# Designing an antibody Fv against a Chloroflexota DUF2007 protein

The site on this DUF2007 domain-containing protein from Chloroflexota posed a mixed chemical problem. Its helices presented leucine, methionine and tryptophan beside glutamates, so a binder had to cover nonpolar surface while accommodating charges that are costly to remove from water.

Target sequence: MSWTYLITAPDQLIAEMWSELLSSYGVRARVRAGDTQSFLGVSAYPCRILVDEDDVDRAQELMKSELGVEFSDEP

Starting Fv: VH: EVQLVQSGAEVKKPGESLKISCKGSGYNFRFGIIGWVRQMPGKGLEWMGMIRVSRDKTYYSEKFKVQVTISADKSISTAYLQWSSLKASDTAMYYCARQSISGTGILDYWGQGTLVTVSS VL: DIVMTQTPLSLSVTPGQPASISCRSSQSLVNSLGNSRLHWYLQKPGQSPQLLIYEASNRFSGVPDRFSGSGSGTDFTLKISRVEAEDVGVYYCMQYFQRPYTFGQGTKVEIK

In silico complex, binder last:
Amino acid sequence: MSWTYLITAPDQLIAEMWSELLSSYGVRARVRAGDTQSFLGVSAYPCRILVDEDDVDRAQELMKSELGVEFSDEP
Amino acid sequence: EVQLVQSGAEVKKPGESLKISCKGSGYNFRFGIIGWVRQMPGKGLEWMGMIRVSRDKTYYSEKFKVQVTISADKSISTAYLQWSSLKASDTAMYYCARQSISGTGILDYWGQGTLVTVSS
Amino acid sequence: DIVMTQTPLSLSVTPGQPASISCRSSQSLVNSLGNSRLHWYLQKPGQSPQLLIYEASNRFSGVPDRFSGSGSGTDFTLKISRVEAEDVGVYYCMQYFQRPYTFGQGTKVEIK
């Protein structure tokens, strides 16, 4: 299992909710603080979501279908 | 279509209890957040708090923390706002509103409001 | 708590003329991704509030393009390019940078 970057959520609460949704579909996810907790405002700091590299495509499809989140791969 | 339908208007006396409801449909209620907003007569909007439904986790504005209880029953897609002992100063319109879990829409869809009137 | 201050508190506009509403926060609302954690709402007479502009400048679904939002940091503006009768009501800005979320006092827009 190799953890790879999926997407950055705007704050920890949203990140946890996205990871919970992914887990409900069998996609293991981890939440990591993106950068430092600037200004000590924990509710507003962006968080990265990591998934197994083998699940990235499936995770992106779930995020799009369930949440309407777009992932750009444009040439 | 996302809809939030609130329970009907209430006329109560001071000291009585009350529980008002907000039923969500057209989205995955279980993985969402419901917020509550008060509007006193002729006044602006005040955020009271919210509930993360999947975890039964509540967040309150300090002003309202001991005055109300926010809860949810995910089996019927319903959130609640509850008082154990109403005061005349609780007379207001109460709205529920959804936070989209897409990350862009906080309080993006609102219920129709529940008017609570507390008078002797 | 973050204090949100709107000006003006009341605005009377001739139909077809522009309107501009200012919202100022007591601290920056910009997160480390550069997103402005500020929304604009309209509450029409007798109705629930409705989201107009999210993240300072993005129109919500179904909102006419005569509405636009701008600003960053602590200063934000909502503009209506040509006010119509259906635009009457009270406009609120709201910050969701940190809990508790807070609204401005509201700006009542009327047609004269």
């Amino acid at each position: 299992m190799s953890w790879t970057y999926l997407i950055t959520a705007p704050d920890q609460l949203i990140a946890e909710m996205w990871s919970e949704l992914l887990s409900s579909y069998g996609v293991r996810a981890r939440v990591r603080a993106g950068d430092t907790q600037s200004f000590l405002g924990v509710s507003a700091y962006p968080c990265r979501i990591l998934v197994d590299e083998d699940d990235v495509d499936r995770a992106q499809e779930l995020m799009k279908s369930e949440l309407g989140v777009e992932f750009s791969d444009e040439p | 279509e996302v809809q939030l339908v609130q329970s009907g208007a209430e006329v109560k006396k001071p000291g009585e209890s009350l529980k008002i409801s907000c039923k969500g449909s057209g989205y995955n209620f279980r993985f969402g957040i419901i917020g509550w907003v008060r509007q006193m007569p002729g006044k602006g909007l005040e955020w009271m708090g919210m509930i993360r439904v999947s975890r039964d986790k509540t967040y309150y504005s300090e002003k309202f923390k001991v005055q109300v209880t926010i809860s949810a029953d995910k089996s019927i897609s319903t959130a609640y706002l509850q008082w154990s002992s109403l005061k005349a100063s609780d007379t207001a319109m109460y709205y529920c509103a959804r936070q989209s879990i897409s990350g862009t829409g906080i309080l993006d869809y609102w219920g129709q409001g529940t008017l609570v009137t507390v008078s002797s | 708590d973050i204090v949100m201050t709107q000006t003006p508190l009341s605005l009377s506009v001739t139909p077809g003329q522009p309107a501009s509403i200012s919202c100022r926060s007591s601290q920056s609302l910009v997160n480390s991704l550069g997103n402005s954690r500020l929304h604009w709402y309209l509450q029409k007479p007798g109705q629930s509030p409705q989201l107009l502009i999210y993240e300072a400048s993005n129109r919500f679904s179904g909102v006419p393009d005569r509405f636009s939002g701008s600003g960053s940091g602590t200063d934000f503006t909502l503009k209506i390019s040509r006010v119509e009768a259906e635009d009457v009501g009270v406009y609120y800005c709201m910050q969701y940078f940190q809990r508790p979320y807070t609204f401005g006092q509201g700006t009542k827009v009327e047609i004269k």

All structures and outcomes were computed by a predictive model, without experimental confirmation. Binder residues carry H: or L: for the heavy or light chain and are numbered sequentially along each; target residues have no prefix. Each variant was built on, and compared with, the best design so far, called the baseline.

## The acidic patch and CDR-H2

H:R52M/H:S54D replaced two partners of Glu20. H:Arg52 had formed salt bridges with Glu16 and Glu20 while lying against Leu13 and Met17, and H:Ser54 had hydrogen-bonded to Glu20. With these swapped in, the Fv ended up a weaker predicted binder. No reliable pose emerged, but removing a positive charge and adding a negative one beside two glutamates was probably unfavorable.

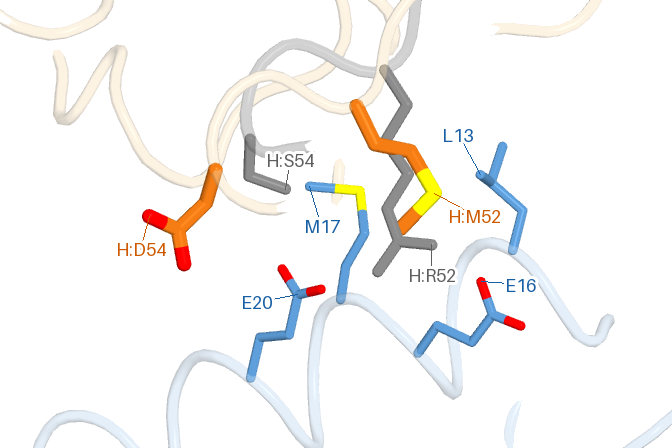
H:R52M/H:S54D, with old side chains in gray, new ones in orange, and target Leu13, Glu16, Met17 and Glu20 in blue. In every panel, a dashed line is a polar contact in that particular model; the text counts only contacts that most of the models share.

## The nonpolar face around Met17 and Trp18

In H:I101L/H:S102G, the original isoleucine had packed against Met17 and Leu67, with a backbone hydrogen bond to Trp18, while the serine had grazed Trp18, Leu67 and Val69. Carrying both substitutions, the binder formed a weaker modelled interaction than the baseline. It could not be placed with confidence, though glycine may have loosened CDR-H3.

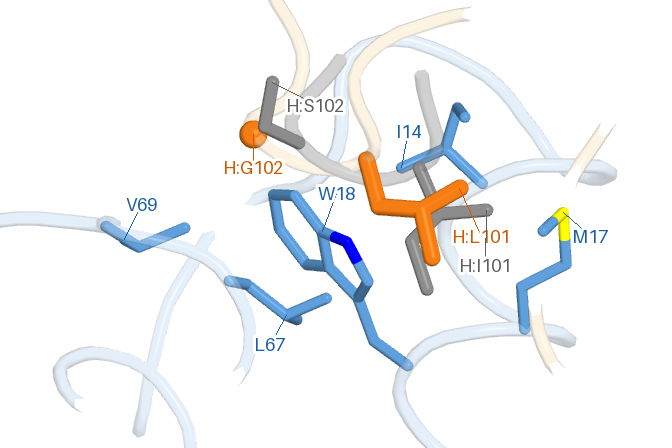
H:I101L/H:S102G beside target Met17, Trp18, Leu67 and Val69.

H:G32S/H:I101L paired the same leucine with a substitution at H:Gly32, which had lightly touched Met17. This variant outperformed the baseline in predicted binding and replaced it. H:Ser32 still only brushed Met17, and H:Leu101 kept the isoleucine's contacts, so the contacts did not explain the gain, and neither substitution could be credited alone.

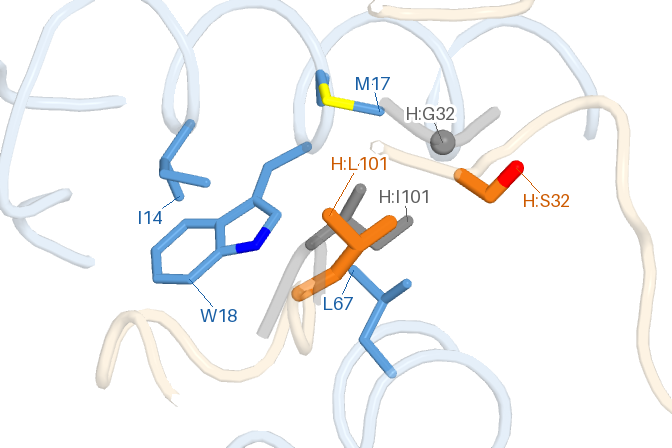
H:G32S/H:I101L with target Ile14, Met17, Trp18 and Leu67.

H:F31L/H:S102G combined the glycine with the removal of a ring that had rested on Glu20, Leu21 and Ser24. According to the model, the pair likely diminished binding. H:Leu31 retained Glu20 and Leu21 but lost Ser24, and H:Gly102 gave up a faint contact with Gly68. The glycine's presence in two weaker variants made it a suspect, without isolating it.

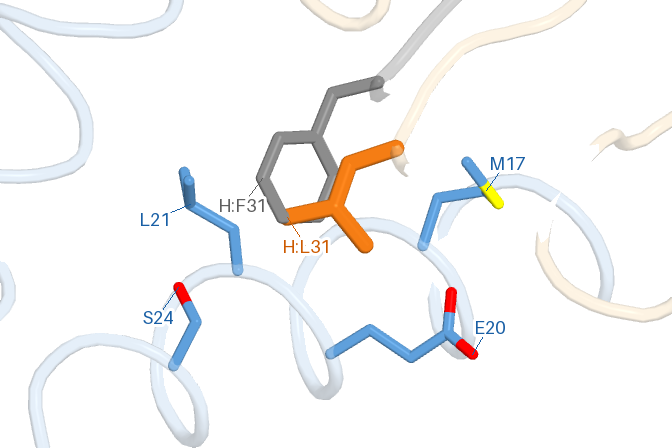
H:F31L against target Met17, Glu20, Leu21 and Ser24.

H:I33P/L:R99P put prolines in place of an isoleucine that had covered Leu13 and Met17 and an arginine that had skimmed Leu13 and Ser43. The swap left a weaker binder in the prediction. H:Pro33 held only Met17, L:Pro99 had no stable contact, and nearby packing shifted, with H:Met50 reaching Leu13 and H:Arg52 leaving Met17. Either proline may have distorted its loop.

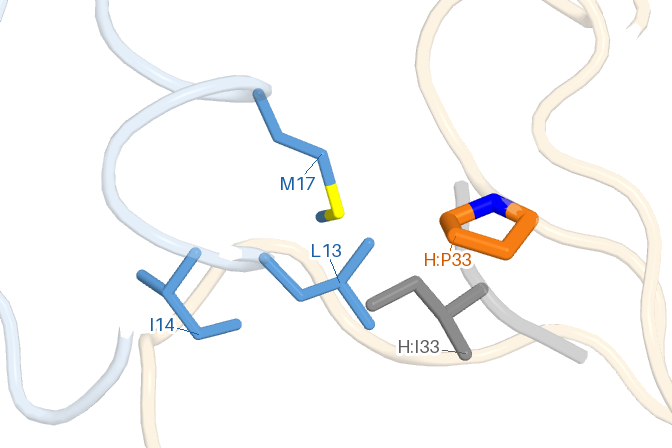
H:I33P near target Leu13, Ile14 and Met17.

## The rim around Pro10, Ser43 and Pro46

H:G103Y/L:R99L changed that arginine again, along with a glycine lying close to Pro10, Ile14 and Trp18. The resulting interaction was computed to be weaker than the baseline's. H:Tyr103 packed against Pro10, but L:Leu99 made no lasting contact and H:Arg52 lost Leu13. The added ring may have nudged the binder out of position.

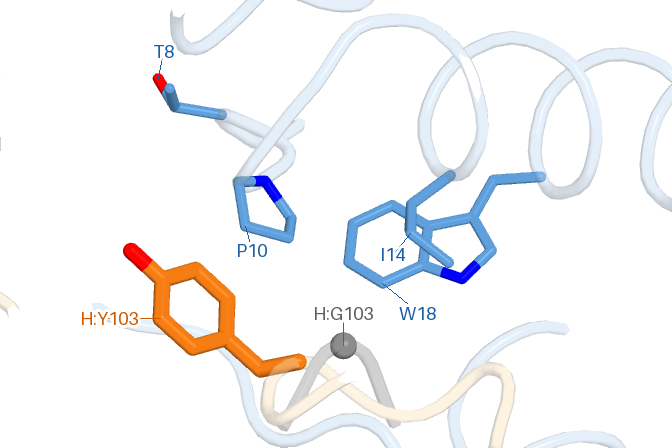
H:G103Y among target Thr8, Pro10, Ile14 and Trp18.

H:R55Y/L:S32F placed aromatic rings where H:Arg55 had formed a salt bridge with Glu20 and L:Ser32 had just reached Pro46. This variant fell far short of the baseline in predicted binding. With no dependable pose, the lost charge pair was a plausible cause, though crowding by the phenylalanine could not be excluded.

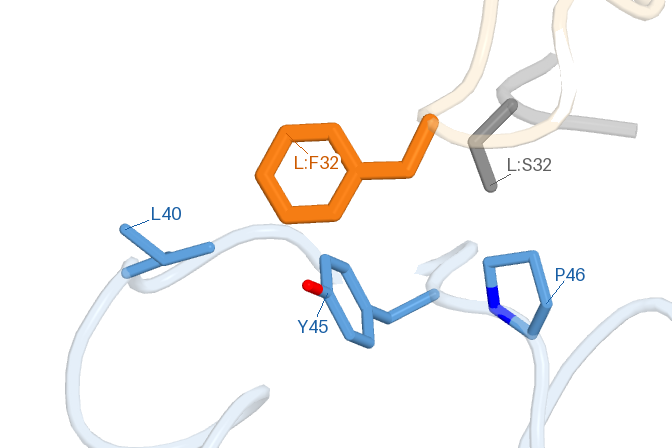
L:S32F beside target Leu40, Tyr45 and Pro46.

H:S32A/L:R99E altered two marginal contacts, the serine's with Met17 and the arginine's with Leu13 and Ser43. The model indicated that binding likely declined. H:Ala32 had no consistent contact, and L:Glu99 only brushed Ser43. Such small changes explained little, although added negative charge may have suited this acidic target poorly.

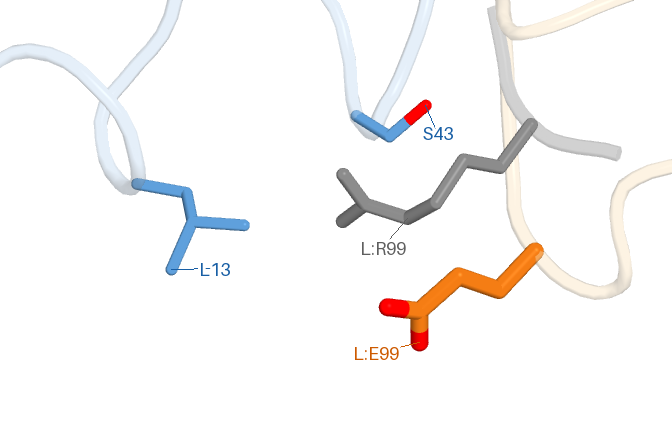
L:R99E with target Leu13 and Ser43.

## The CDR-H3 tip near Leu67

H:S102Y/L:Y96G enlarged a serine that had grazed Trp18, Leu67, Gly68 and Val69, and removed a tyrosine at the edge of Asp11. With both swapped in, the Fv became a far weaker predicted binder. Its pose was uncertain; crowding at the tip or lost support within the Fv could have been responsible.

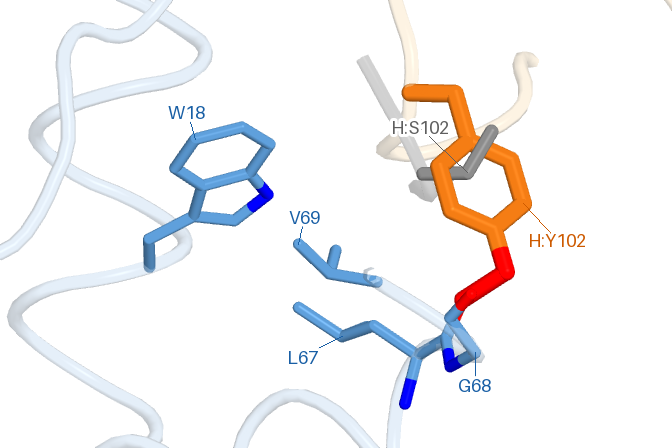
H:S102Y near target Trp18, Leu67, Gly68 and Val69.

H:S102R/L:N31M changed the same serine and an asparagine that had lightly met Pro10. Carrying these, the binder made a weaker modelled interaction than the baseline. H:Arg102 skimmed only Trp18 and Gly68, and H:Tyr59 left Leu13. L:Met31 gained packing against Tyr45 and L:Arg37 hydrogen-bonded to the Pro10 backbone, but these additions perhaps could not offset a poorer fit near Leu67.

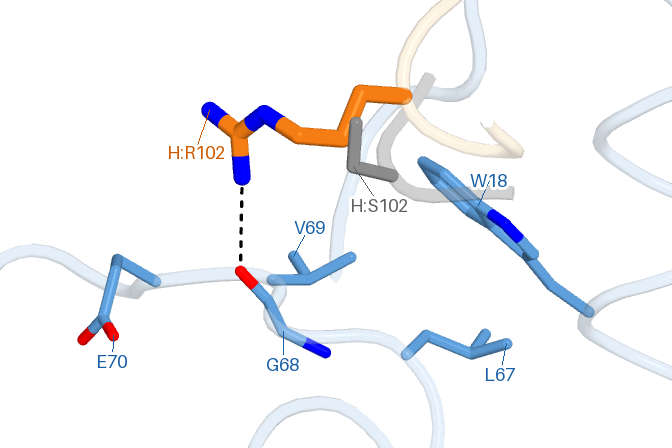
H:S102R beside target Trp18, Leu67, Gly68, Val69 and Glu70.

## The helical face from Met17 to Ser24

H:F31L/L:R37P revisited the ring over Glu20, Leu21 and Ser24 and replaced an arginine in slight contact with Pro10. The variant roughly matched the baseline in predicted binding and was not kept. H:Leu31 again lacked Ser24, L:Pro37 had no stable contact, H:Tyr59 lost Leu13, and L:Leu33 gained Pro10. Leucine thus seemed tolerable in place of H:Phe31, unless the light-chain change masked a cost.

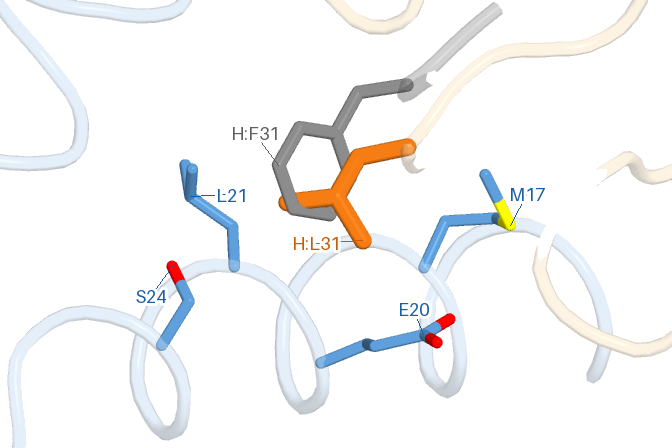
H:F31L with target Met17, Glu20, Leu21 and Ser24.

H:F31Y/L:L33I added a hydroxyl to that ring and changed the branching of a leucine lying on Thr8 and Pro46. By the model's account, this likely diminished binding greatly. H:Tyr31 packed against Met17 and Glu20, abandoning Leu21 and Ser24, while L:Ile33 kept both partners and H:Met50 gained Leu13. The hydroxyl may have displaced the ring from Leu21, a contact that phenylalanine and leucine had both preserved.

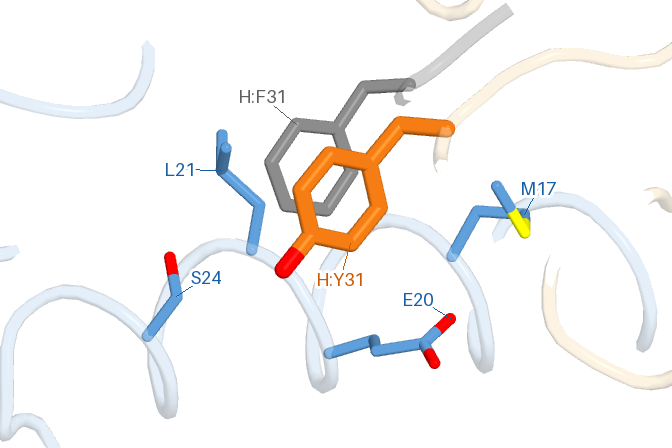
H:F31Y against target Met17, Glu20, Leu21 and Ser24.

H:S32A/H:L101F trimmed the serine near Met17 and enlarged the leucine that had contacted Met17 and Leu67. The exchange produced a much weaker predicted binder. H:Phe101 kept those contacts and the backbone bond to Trp18, but H:Ala32 disengaged and the packing of H:Arg52 moved from Met17 to Glu16. The ring may have been too bulky, although the alanine had also appeared in an earlier loss.

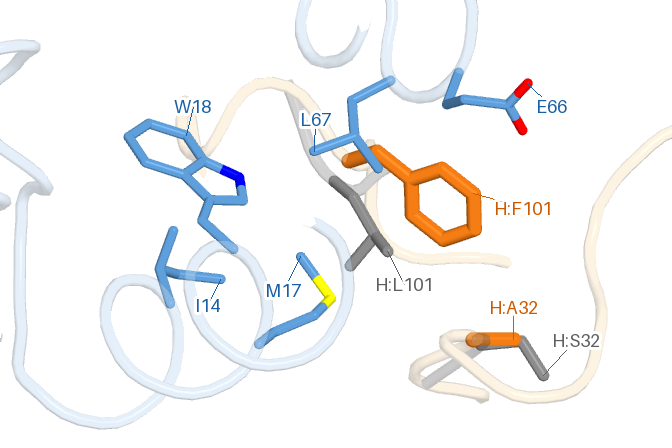
H:S32A/H:L101F among target Ile14, Met17, Trp18, Glu66 and Leu67.

## Leu13 and the Pro46 loop

H:Y59F/L:S32M removed the hydroxyl from a tyrosine resting on Leu13 and lengthened the serine near Pro46. The computed interaction was about as strong as that of the baseline, which was retained. H:Phe59 had no steady partner, whereas L:Met32 lay against Tyr45 and Pro46. The two effects may have cancelled, or both may have been minor.

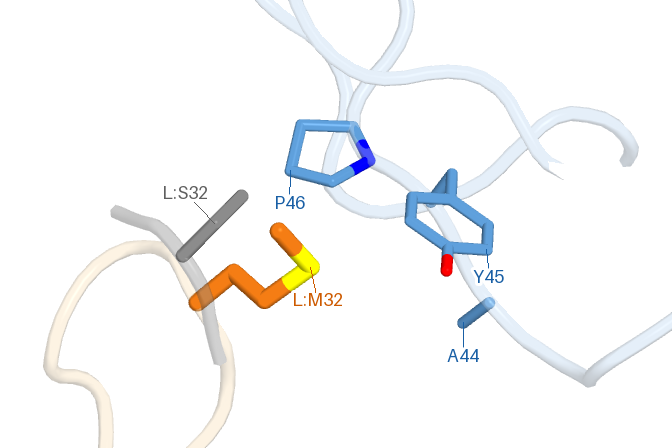
L:S32M beside target Ala44, Tyr45 and Pro46.

H:I33L/L:S32G reshaped the side chain covering Leu13 and Met17 and reduced that same serine to glycine. This variant surpassed the baseline in predicted binding and was carried forward. H:Leu33 kept both partners, L:Gly32 still brushed Pro46, and neighboring L:Leu33 gained Pro10. A better aliphatic fit or a more adaptable CDR-L1 could each have contributed.

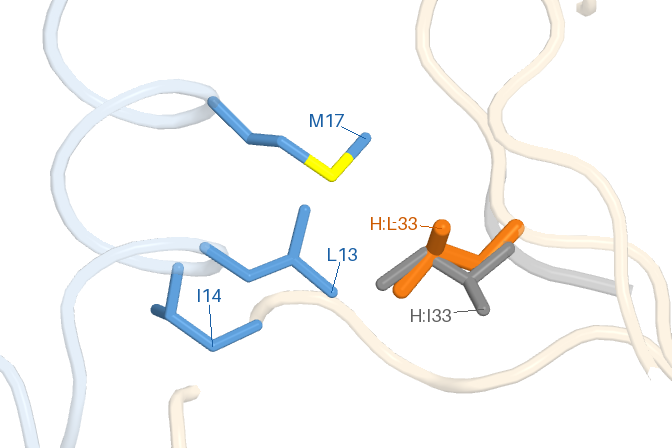
H:I33L with target Leu13, Ile14 and Met17.

## CDR-H3 around Ile14 and Trp18

H:G103I/L:R99T introduced branched side chains at the glycine beside Pro10, Ile14 and Trp18 and at the arginine grazing Leu13. The model pointed to a large loss of binding. H:Ile103 merely skimmed Pro10 and Trp18, L:Thr99 had no stable contact, and H:Tyr59 left Leu13, though L:Arg37 gained a salt bridge with Asp11. As with tyrosine, the loop may have needed glycine's small size or backbone freedom.

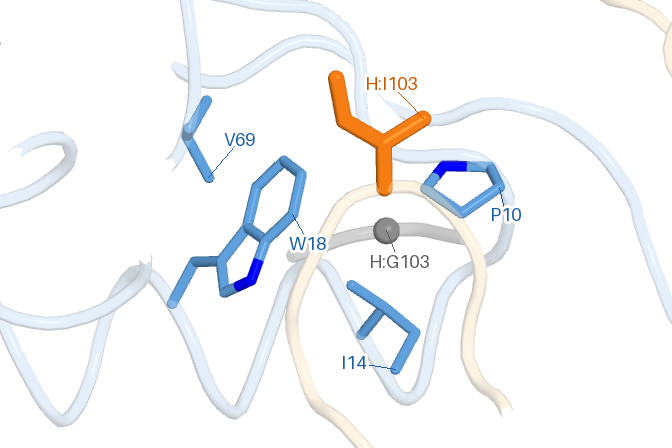
H:G103I near target Pro10, Ile14, Trp18 and Val69.

H:Q99P/H:I106S changed the flanks of CDR-H3, where the glutamine had only grazed Ile14 and the isoleucine had made no persistent target contact. With these swapped in, the Fv ended up a stronger predicted binder and became the baseline. Neither new residue engaged the target steadily, but H:Ser102 gained a hydrogen bond between its backbone and that of Leu67, and H:Asn28 reached Leu21. Meanwhile H:Arg30 lost a salt bridge with Glu20, and H:Leu101 left Met17. The benefit was probably indirect, through loop shape.

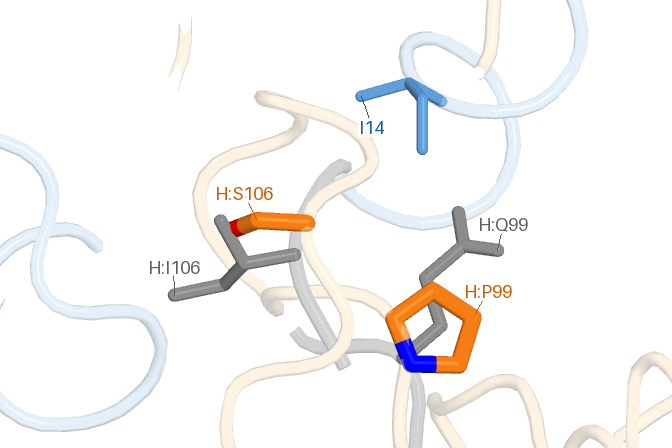
H:Q99P/H:I106S with target Ile14.

H:S102V/H:G103F replaced the serine now bonded to Leu67 and the glycine near Pro10, Ile14 and Trp18. Carrying both, the binder formed a weaker predicted interaction than the baseline. H:Val102 packed against Leu67 without the backbone bond, and H:Phe103 found no steady partner. H:Leu101 shifted from Leu67 to Met17, H:Asn28 lost Leu21 and H:Arg52 lost Leu13, while L:Arg37 paired with Asp11. The extra bulk likely disturbed the loop's seating.

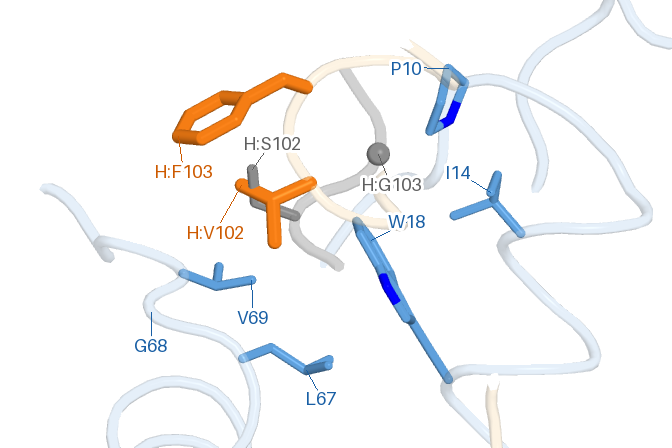
H:S102V/H:G103F among target Pro10, Ile14, Trp18 and Leu67.

## The whole interface

The best design combined H:G32S/H:I101L, H:I33L/L:S32G and H:Q99P/H:I106S. Its predicted binding was far better than that of the starting Fv, and its interface was modelled with confidence.

Final Fv: VH: EVQLVQSGAEVKKPGESLKISCKGSGYNFRFSLIGWVRQMPGKGLEWMGMIRVSRDKTYYSEKFKVQVTISADKSISTAYLQWSSLKASDTAMYYCARPSLSGTGSLDYWGQGTLVTVSS VL: DIVMTQTPLSLSVTPGQPASISCRSSQSLVNGLGNSRLHWYLQKPGQSPQLLIYEASNRFSGVPDRFSGSGSGTDFTLKISRVEAEDVGVYYCMQYFQRPYTFGQGTKVEIK

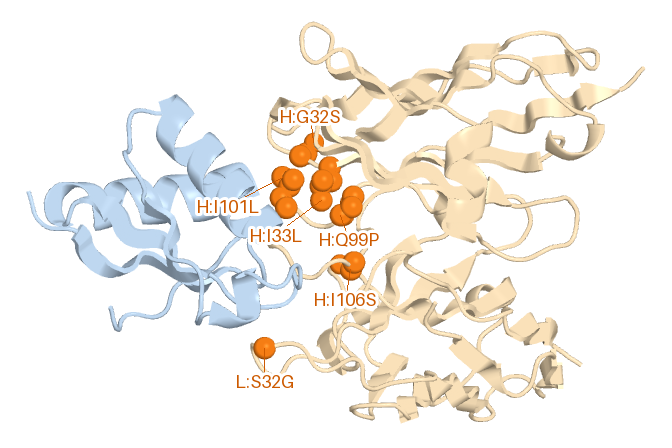
The final complex, with the target in pale blue, the binder in pale orange, and side chains that differ from the start as orange spheres.

Because substitutions came in pairs, preferences at single positions remained inferences. At the acidic patch, the predictions favored positive charge and hydrogen-bond donors: H:Arg52 facing Glu16 and Glu20, supported at Glu20 by H:Ser54 and H:Arg55. On the nonpolar surface they favored H:Phe31 over Leu21, and medium-sized aliphatic side chains elsewhere, with H:Leu33 on Leu13 and Met17, H:Leu101 on Leu67, and L:Leu33 on Pro10 and Pro46.

The favored CDR-H3 also used its backbone, bonding to Trp18 through H:Leu101 and to Leu67 through H:Ser102, with H:Pro99 and H:Ser106 on its flanks. Small residues fared best at H:Ser102, H:Gly103, H:Ser32 and L:Gly32. The predictions argued against removing the CDR-H2 arginines, adding acidic residues, enlarging the CDR-H3 tip, or replacing H:Ser102 with glycine, H:Phe31 with tyrosine or H:Leu33 with proline. Overall, they favored modest changes in shape around an intact set of CDR-H2 salt bridges over larger side chains that added contacts at the rim.